# Side-chain changes in a minibinder against a malectin domain-containing protein

The target was a malectin domain-containing protein from the PVC group of bacteria, and the sequence may represent a single domain of it.

Target sequence: MRSYKIPTGLSAHTQPPGTGIAIISTGAKESSISFARNLVISGTNSEKAIASLPMDNALLKSHFPDHSGFVHVIPLKQGVYDISLVILNDYYVAKNPYPLPIFEIKAGETVYLGEVFLSSGKADSIYEINNQADRDLALVEAANPDLNKSDVTIRVIKP

The binder was a 69-residue minibinder with this starting sequence: GMEPFRLIRRWTNAKGQTIKVFESIHDDPPRYMVHVWKAGQPATPETKPNYTVDIDTRAELDAFIEENQ

In silico complex, binder last:
Amino acid sequence: MRSYKIPTGLSAHTQPPGTGIAIISTGAKESSISFARNLVISGTNSEKAIASLPMDNALLKSHFPDHSGFVHVIPLKQGVYDISLVILNDYYVAKNPYPLPIFEIKAGETVYLGEVFLSSGKADSIYEINNQADRDLALVEAANPDLNKSDVTIRVIKP
Amino acid sequence: GMEPFRLIRRWTNAKGQTIKVFESIHDDPPRYMVHVWKAGQPATPETKPNYTVDIDTRAELDAFIEENQ
């Protein structure tokens, strides 16, 4: 298993002009090699991925002891983005909600967007979005001790 | 998350669009999801399709395929 590391040296004061920082976690009840899924972030007017974030990849060491999951810290230009679930092969596709959930990044902002979690037993649901800010920000703070948690805006994505 | 859809057909139509048809794995009868990419757009898993179509029956799928040669 490979490590998936939270970036160190995070500072809102060192980001390029027009850039904010997004904090989002991903997870699933079980990990997979064959059906490994990523959360893709794209600009709302673009088909190209800006970020492709692992969710349930069995080749990556989870950040959590009880499920497959990862905490992500992503510098993003200010703007409006959407999220979609992607299976990392050409033979399968995940069901996504329509329209895709969106979020906004503002310049100079550090924002917690929530946890995107793959749950079982919901035939018409692809994932749920939860507030795990206490858990997730603790991991970010451990990697970035200079982060002031009072400066993080909690704005969980609505599905 | 729920179980994925499986690719059953892929082609490039006369307009140059790449079309992928996916069949649900766990429904009986199966349902279908179609992804359509613009001409020249890479039809990779991480590239958003230009649009998608949900199709409930094989008869409706066959009509879609015929209309989108």
């Amino acid at each position: 298993m490979r490590s998936y590391k939270i970036p160190t040296g995070l500072s809102a004061h060192t980001q390029p002009p027009g850039t904010g920082i997004a904090i989002i976690s991903t997870g699933a009840k079980e990990s997979s090699i064959s059906f490994a899924r990523n959360l893709v972030i794209s600009g709302t007017n673009s088909e190209k991925a800006i970020a492709s974030l692992p969710m349930d990849n069995a080749l990556l060491k989870s950040h959590f002891p009880d499920h497959s999951g990862f905490v992500h810290v992503i510098p993003l230009k200010q703007g409006v983005y959407d999220i979609s679930l992607v299976i990392l092969n050409d033979y399968y596709v995940a069901k996504n909600p329509y329209p895709l959930p969106i979020f906004e990044i503002k310049a100079g902002e550090t924002v917690y967007l929530g946890e995107v979690f793959l749950s079982s037993g919901k035939a018409d649901s692809i994932y749920e979005i939860n507030n795990q800010a206490d858990r997730d920000l603790a991991l970010v703070e451990a990697a970035n001790p200079d982060l002031n948690k009072s400066d993080v805006t909690i704005r969980v994505i609505k599905p | 998350g729920m179980e994925p859809f499986r690719l059953i057909r892929r082609w490039t139509n006369a307009k140059g669009q790449t079309i992928k048809v996916f069949e649900s794995i766990h429904d009986d009868p199966p349902r279908y999801m179609v992804h359509v990419w613009k001409a020249g757009q890479p039809a990779t898993p991480e590239t958003k399709p230009n649009y998608t179509v949900d199709i409930d029956t094989r008869a409706e799928l066959d009509a879609f395929i015929e209309e989108n040669q």

The site centered on target residues I87 to K95, where the binder's first strand formed backbone hydrogen bonds with Y91 and V93. This stretch offered nonpolar surface at I87, Y92 and V93, along with charges at D90 and K95. A binder loop met a second target patch that included V40, E47, S52 and D82.

All structures and outcomes described here were computed, by predicting each complex and evaluating its interface, and none was measured. Each variant was compared with the parent sequence, meaning the best design up to that point.

## Charged contacts near target S52 and D90

The first variant changed E to H at binder position 46, a loop site where glutamate lay against target V40 and L88 and hydrogen-bonded to S52. Predicted binding was weaker. The binder could no longer be placed reliably, perhaps because a histidine ring could not reproduce the carboxylate's hydrogen bond.

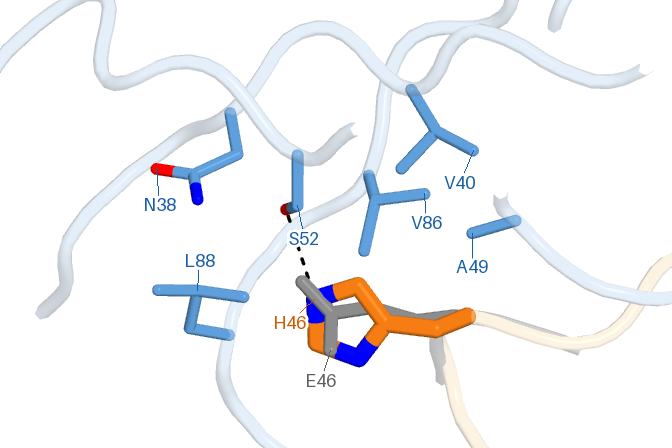
E to H at binder position 46 near target V40, S52 and L88, with the old side chain gray, the new one orange and target residues blue. These views use one predicted model apiece and draw its polar contacts as dashes; some don't hold up in repeat predictions, and the text doesn't count them.

In the binder's second strand, K20 formed a salt bridge with target D90. Changing K to R at position 20 was computed to be unfavorable, and no dependable binding arrangement emerged. Since the charge was retained, the bulkier end of arginine may have fitted the space less well.

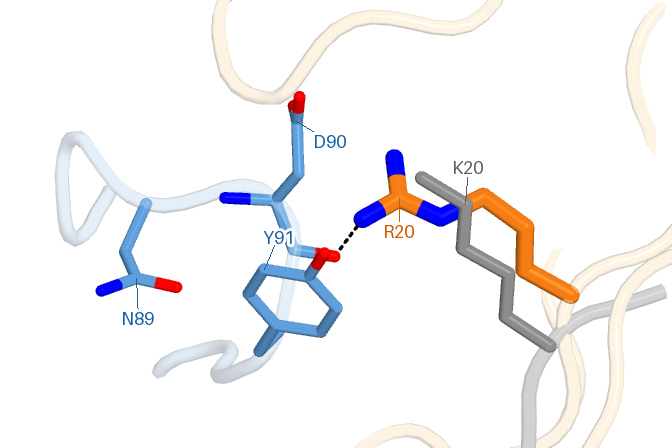
K to R at binder position 20, beside target N89, D90 and Y91.

E to K at position 46 again replaced the glutamate that touched target V40, L88 and S52. This change weakened predicted binding and left the complex uncertain. Lysine is long but cannot accept a hydrogen bond, so this result and the histidine result together suggested a preference for the carboxylate.

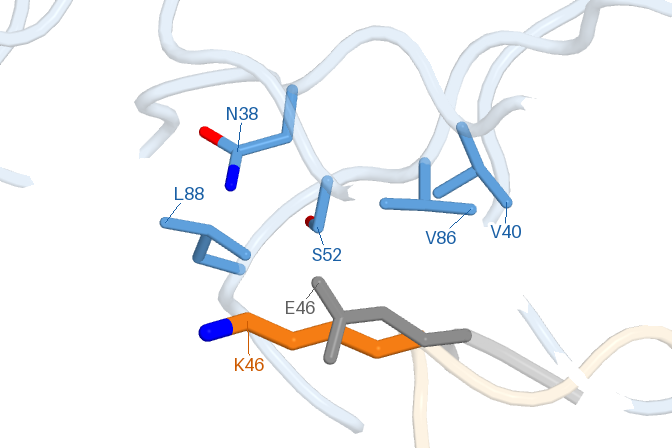
E to K at binder position 46, with target V40, S52 and L88.

## The paired strand and its flanks

Binder P4, in the first strand, rested on target I87 and Y92. With P to R at position 4, predicted binding was weaker. The binder's placement became doubtful, plausibly because a charged group was a poor match for this largely nonpolar surface.

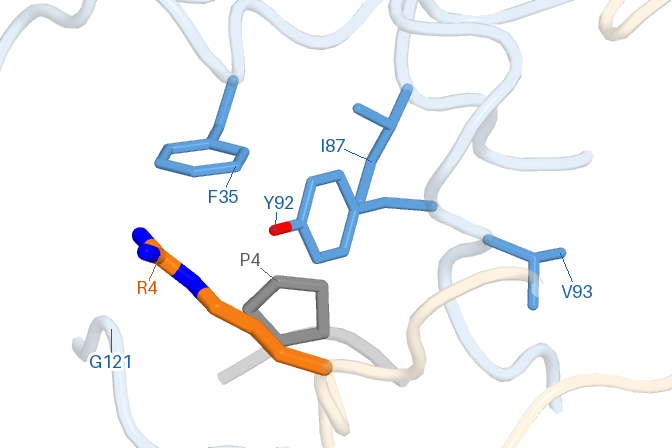
P to R at binder position 4, near target F35, I87 and Y92.

F to I at position 5 altered a residue that paired with target V93 through its backbone and lay against K95. The change was computed to be unfavorable, with no well-defined complex. Isoleucine can make the same backbone bonds, so loss of the flat ring beside the lysine was the likelier cause.

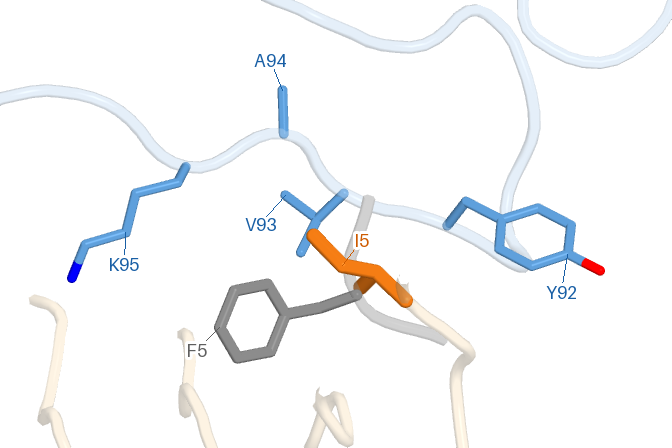
F to I at binder position 5, overlaid on the parent's pose near target V93 and K95.

D to A at position 54, in the fourth strand, replaced an aspartate that formed a salt bridge with target K95. Modelled binding weakened, and the variant had no reliable position on the target. Alanine carries no charge, so the missing ion pair probably mattered.

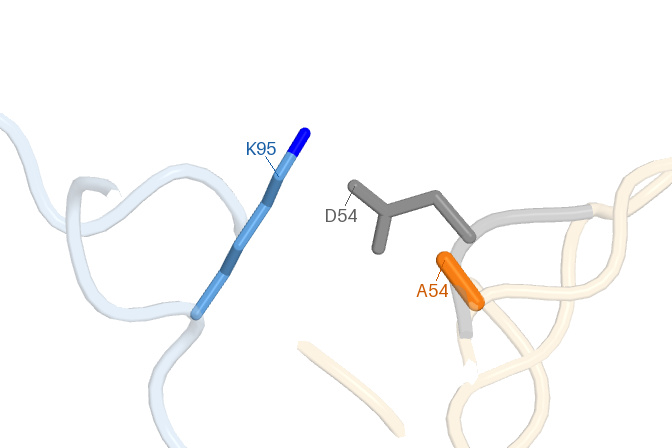
D to A at binder position 54, opposite target K95.

Back in the first strand, R to Y at position 6 exchanged a side chain that leaned on target Y92. Predicted binding was about the same, and the change was not kept. The tyrosine touched both Y91 and Y92 of the target, but this wider contact apparently brought no net benefit.

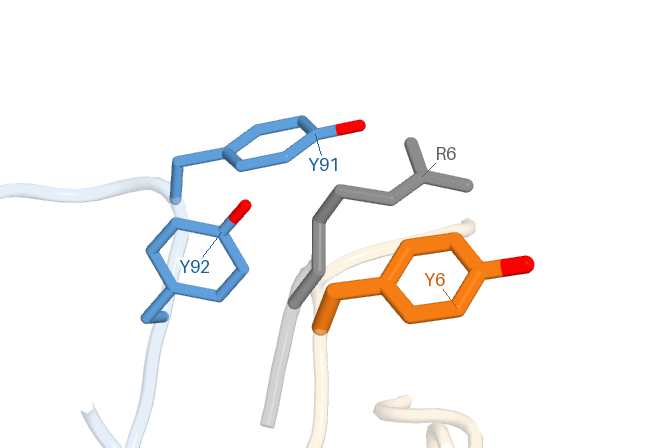
R to Y at binder position 6, beside target Y91 and Y92.

K to E at position 20 reversed the charge of the lysine paired with target D90. Binding was predicted to be weaker, and the interface could not be resolved with confidence. Repulsion from D90 was a reasonable inference, although the arginine variant indicated that charge was not the only requirement.

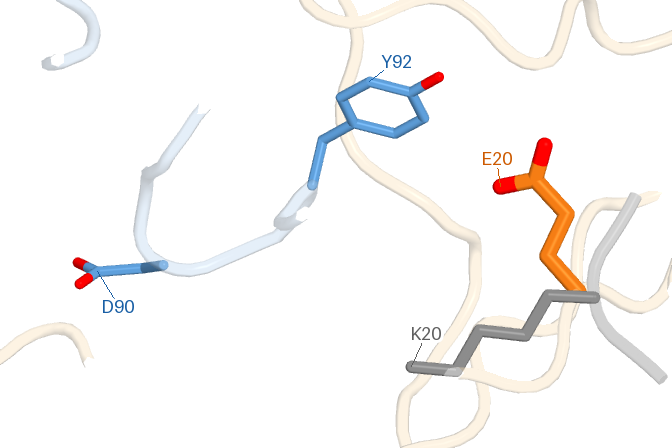
K to E at binder position 20, with target D90 and Y92.

From the second strand, binder F22 covered target Y92 and V93. Changing F to V at position 22 was computed to be unfavorable. No trustworthy complex resulted, possibly because valine could not span the surface that the ring had covered.

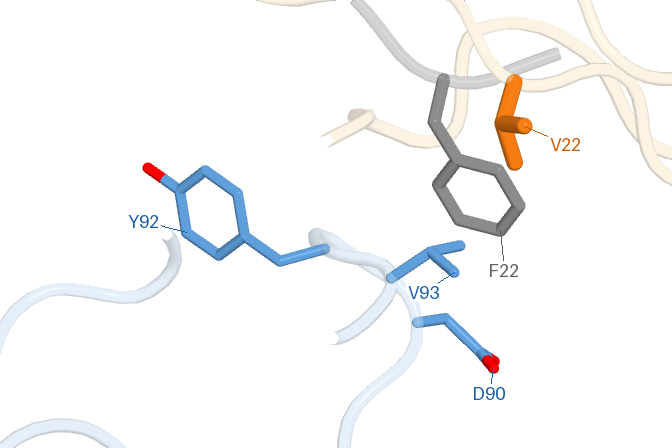
F to V at binder position 22, near target D90, Y92 and V93.

M to Y at position 2 changed a residue in the binder's N-terminal loop that contacted target A123. The variant showed weaker predicted binding and an uncertain orientation. A rigid ring may have been harder to accommodate than flexible methionine.

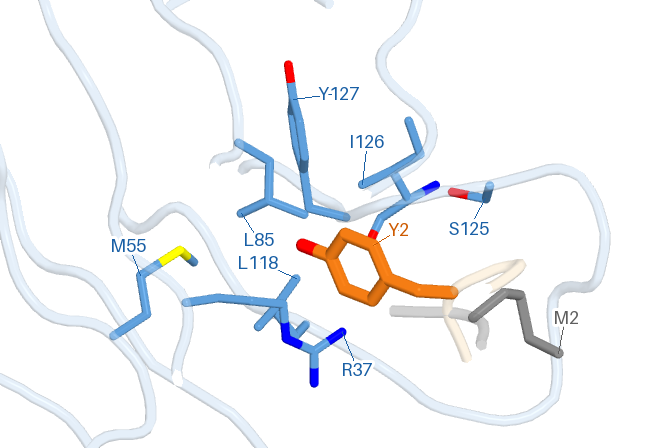
M to Y at binder position 2, overlaid on the parent's pose near target L85, S125 and Y127.

## The binder sheet and the loop facing target E47

E to R at position 23 reversed the charge of a second-strand residue with no persistent target contact. Predicted binding was essentially unchanged, so glutamate was retained. Arginine also made no lasting contact, which probably explained the tolerance.

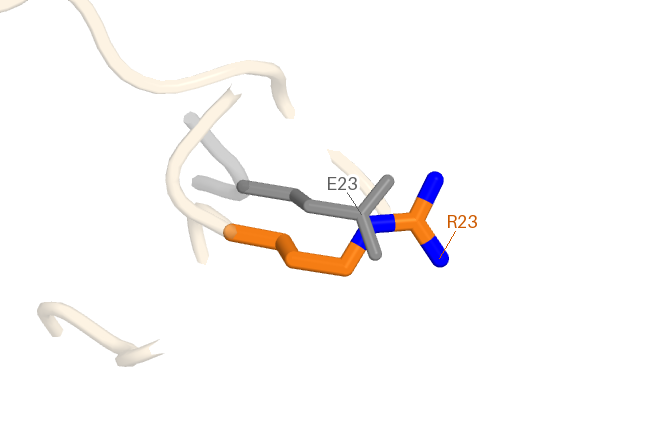
E to R at binder position 23, with no target residue close enough to draw.

The binder aspartate paired with target K95 was replaced again by D to P at position 54. Predicted binding was weaker, and the binding mode was unclear. Like alanine, proline removed the charge, and it may also have distorted the fourth strand.

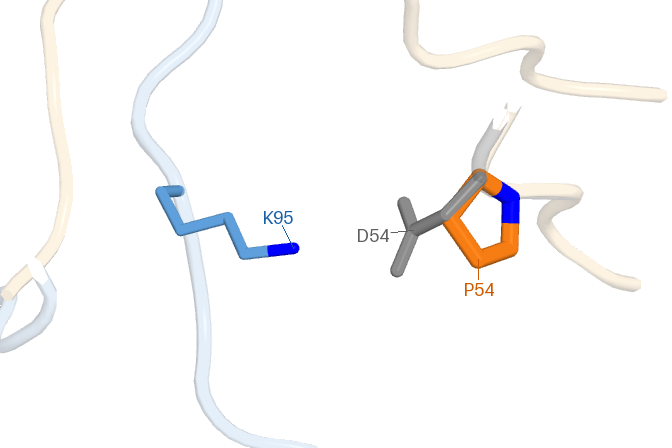
D to P at binder position 54, overlaid on the parent's pose beside target K95.

F to L at position 22 put a branched side chain in place of the ring over target Y92 and V93. This was computed to be unfavorable, with no reliable placement. As neither leucine nor valine substituted for phenylalanine, the site appeared to need the ring's size or flatness as well as its hydrophobicity.

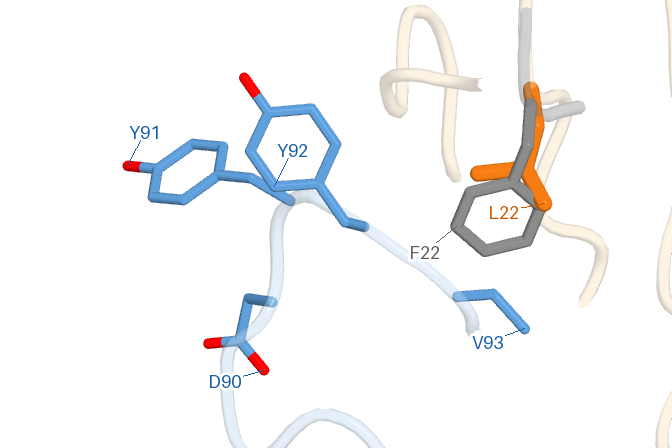
F to L at binder position 22, with target D90, Y91, Y92 and V93.

K to Q at position 48 altered a binder loop residue that hydrogen-bonded to the backbone of target G43, S46 and E47, lay against E47 and formed a salt bridge with D82. Modelled binding was weaker, and the complex was poorly defined. Shorter and uncharged, glutamine presumably could not hold this network together.

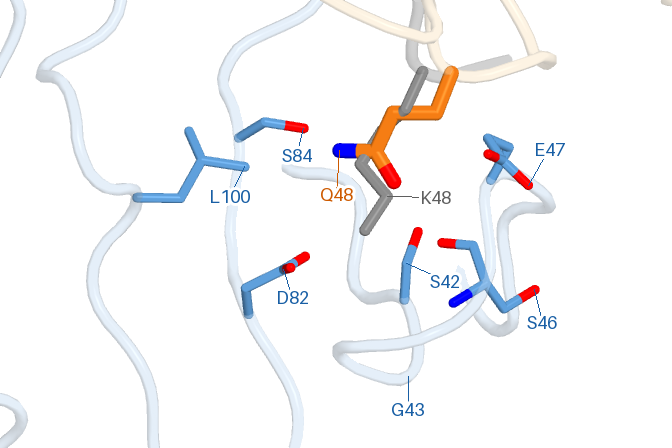
K to Q at binder position 48, overlaid on the parent's pose near target G43, S46, E47 and D82.

## Packing surfaces and the interface rim

The parent sequence was still the starting design when P to I at position 4 replaced the proline on target I87 and Y92. Predicted binding was much stronger, and this variant became the parent sequence. Isoleucine touched the same residues, so contacts alone did not explain the gain. It may have filled the nonpolar patch better than proline or arginine, and its β-branched shape generally suits strands.

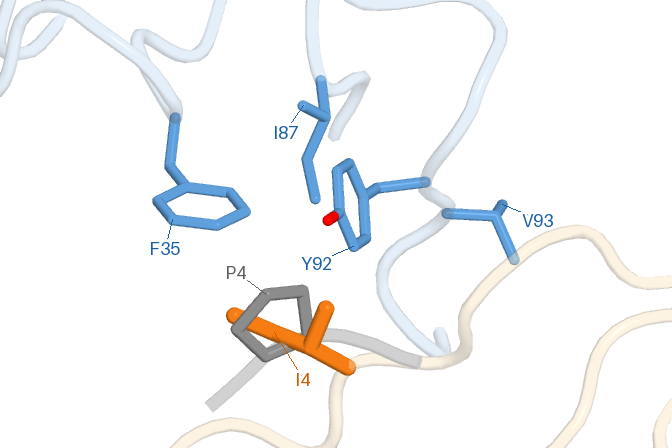
P to I at binder position 4, near target F35, I87, Y92 and V93.

Binder T47, a loop residue, rested against target E47. T to N at position 47 was computed to be roughly neutral and was not carried forward. Asparagine only grazed the target's E47, K48 and A49, suggesting that neither side chain contributed much.

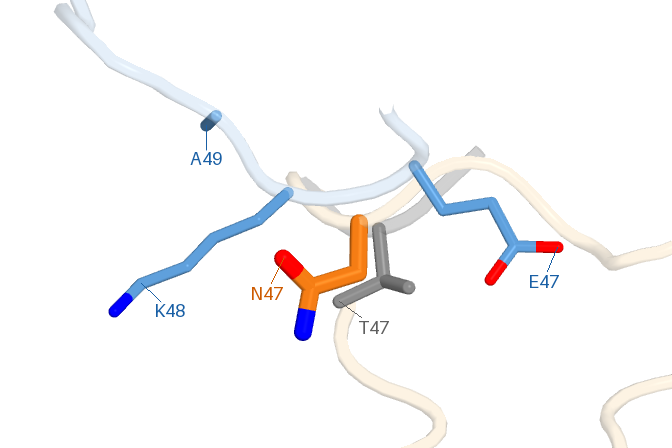
T to N at binder position 47, beside target E47, K48 and A49.

M to Y at position 33 changed a third-strand residue that made only glancing contact with target K95 in the parent sequence. The change was computed to be favorable and was carried forward with I4. Tyrosine settled against target V93 and K95, while binder M2 gained contacts with target K95, N96 and P97. The ring probably extended the packed surface, although the new N-terminal contacts may also have contributed.

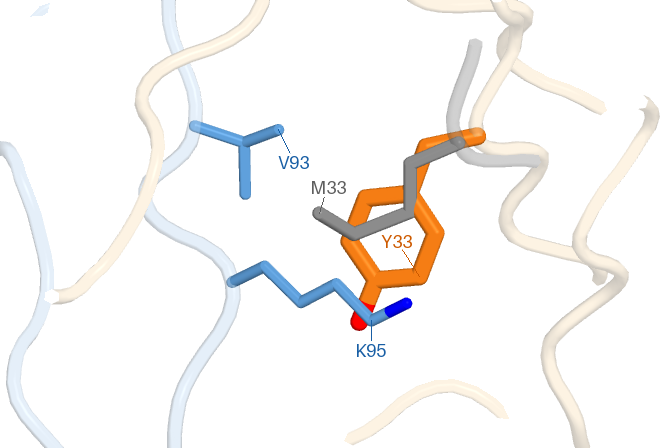
M to Y at binder position 33, with target V93 and K95.

P to A at position 45 replaced a loop proline that sat against target D90. Predicted binding was much weaker, so proline stayed. Alanine only brushed target V86, I87 and D90. Binder M2 lost target K95, N96 and P97 while gaining A94, and binder Q41 picked up contact with target E47. These scattered shifts suggested that the rigid proline had helped to seat the whole binder.

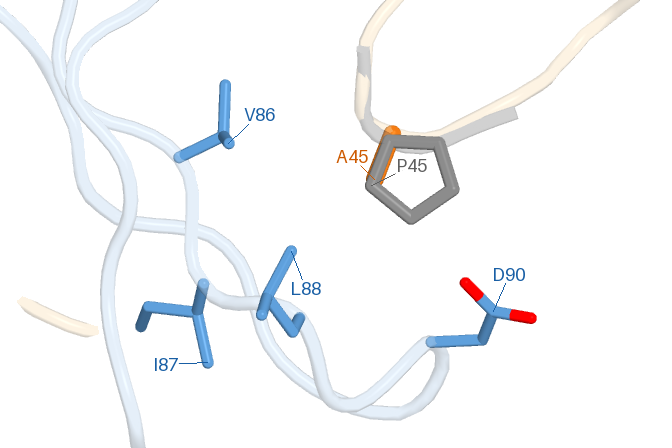
P to A at binder position 45, near target V86, I87, L88 and D90.

W to Y at position 11 exchanged a first-strand residue that had no consistent contact with the target. Computed binding hardly changed, and the parent sequence was retained. Tyrosine likewise stayed out of the interface, and a new salt bridge between binder R10 and target D90 gave no evident advantage.

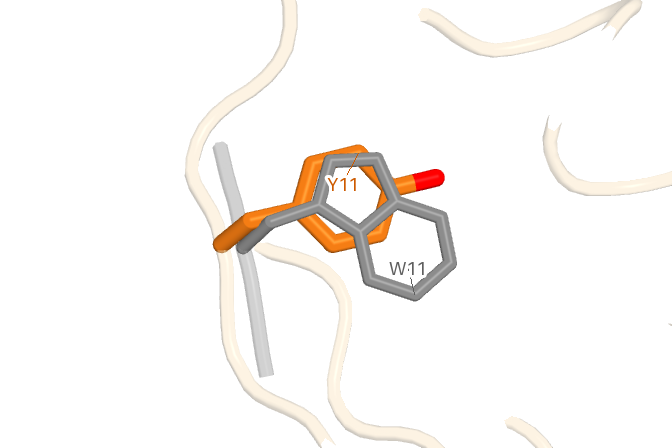
W to Y at binder position 11, with no target residue near enough to show.

## The whole interface

The best design combined P to I at position 4 with M to Y at position 33. Its predicted binding was much stronger than that of the starting design, and its interface was modelled with confidence.

Final sequence: GMEIFRLIRRWTNAKGQTIKVFESIHDDPPRYYVHVWKAGQPATPETKPNYTVDIDTRAELDAFIEENQ

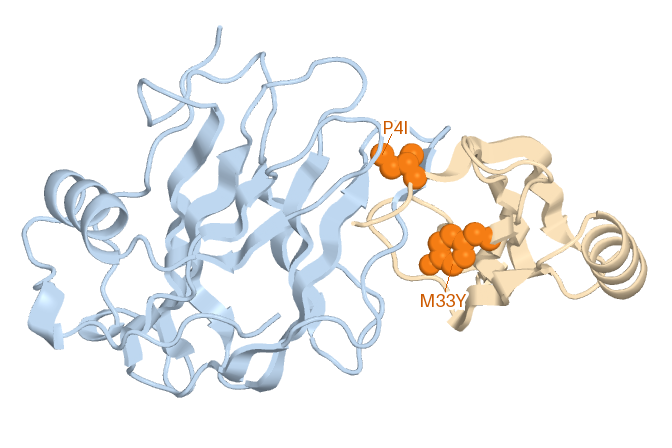
The final complex, with the target pale blue, the binder pale orange and the changed side chains, I4 and Y33, as orange spheres.

The predictions favored a binder strand whose backbone, at positions 3, 5 and 7, paired with target K95, V93 and Y91. Around it, they favored a branched nonpolar residue at position 4, which in the final complex touched target I87, Y92, A94 and A123, and aromatic rings at positions 5, 22 and 33 over target Y92, V93 and K95. Flexible methionine was preferred at position 2 and rigid proline at position 45.

The favored polar contacts were binder E46 with target S52, binder K48 with target D82 and the backbone around E47, and binder D54 with target K95. Lysine was also preferred at position 20, although its salt bridge was not among the final contacts.

The predictions argued against arginine at position 4, tyrosine at position 2, aliphatic replacements for F5 or F22, alanine at position 45, and the substitutions tested at the charged positions 20, 46, 48 and 54. The single changes tried at binder positions 6, 11, 23 and 47 made little difference to predicted binding.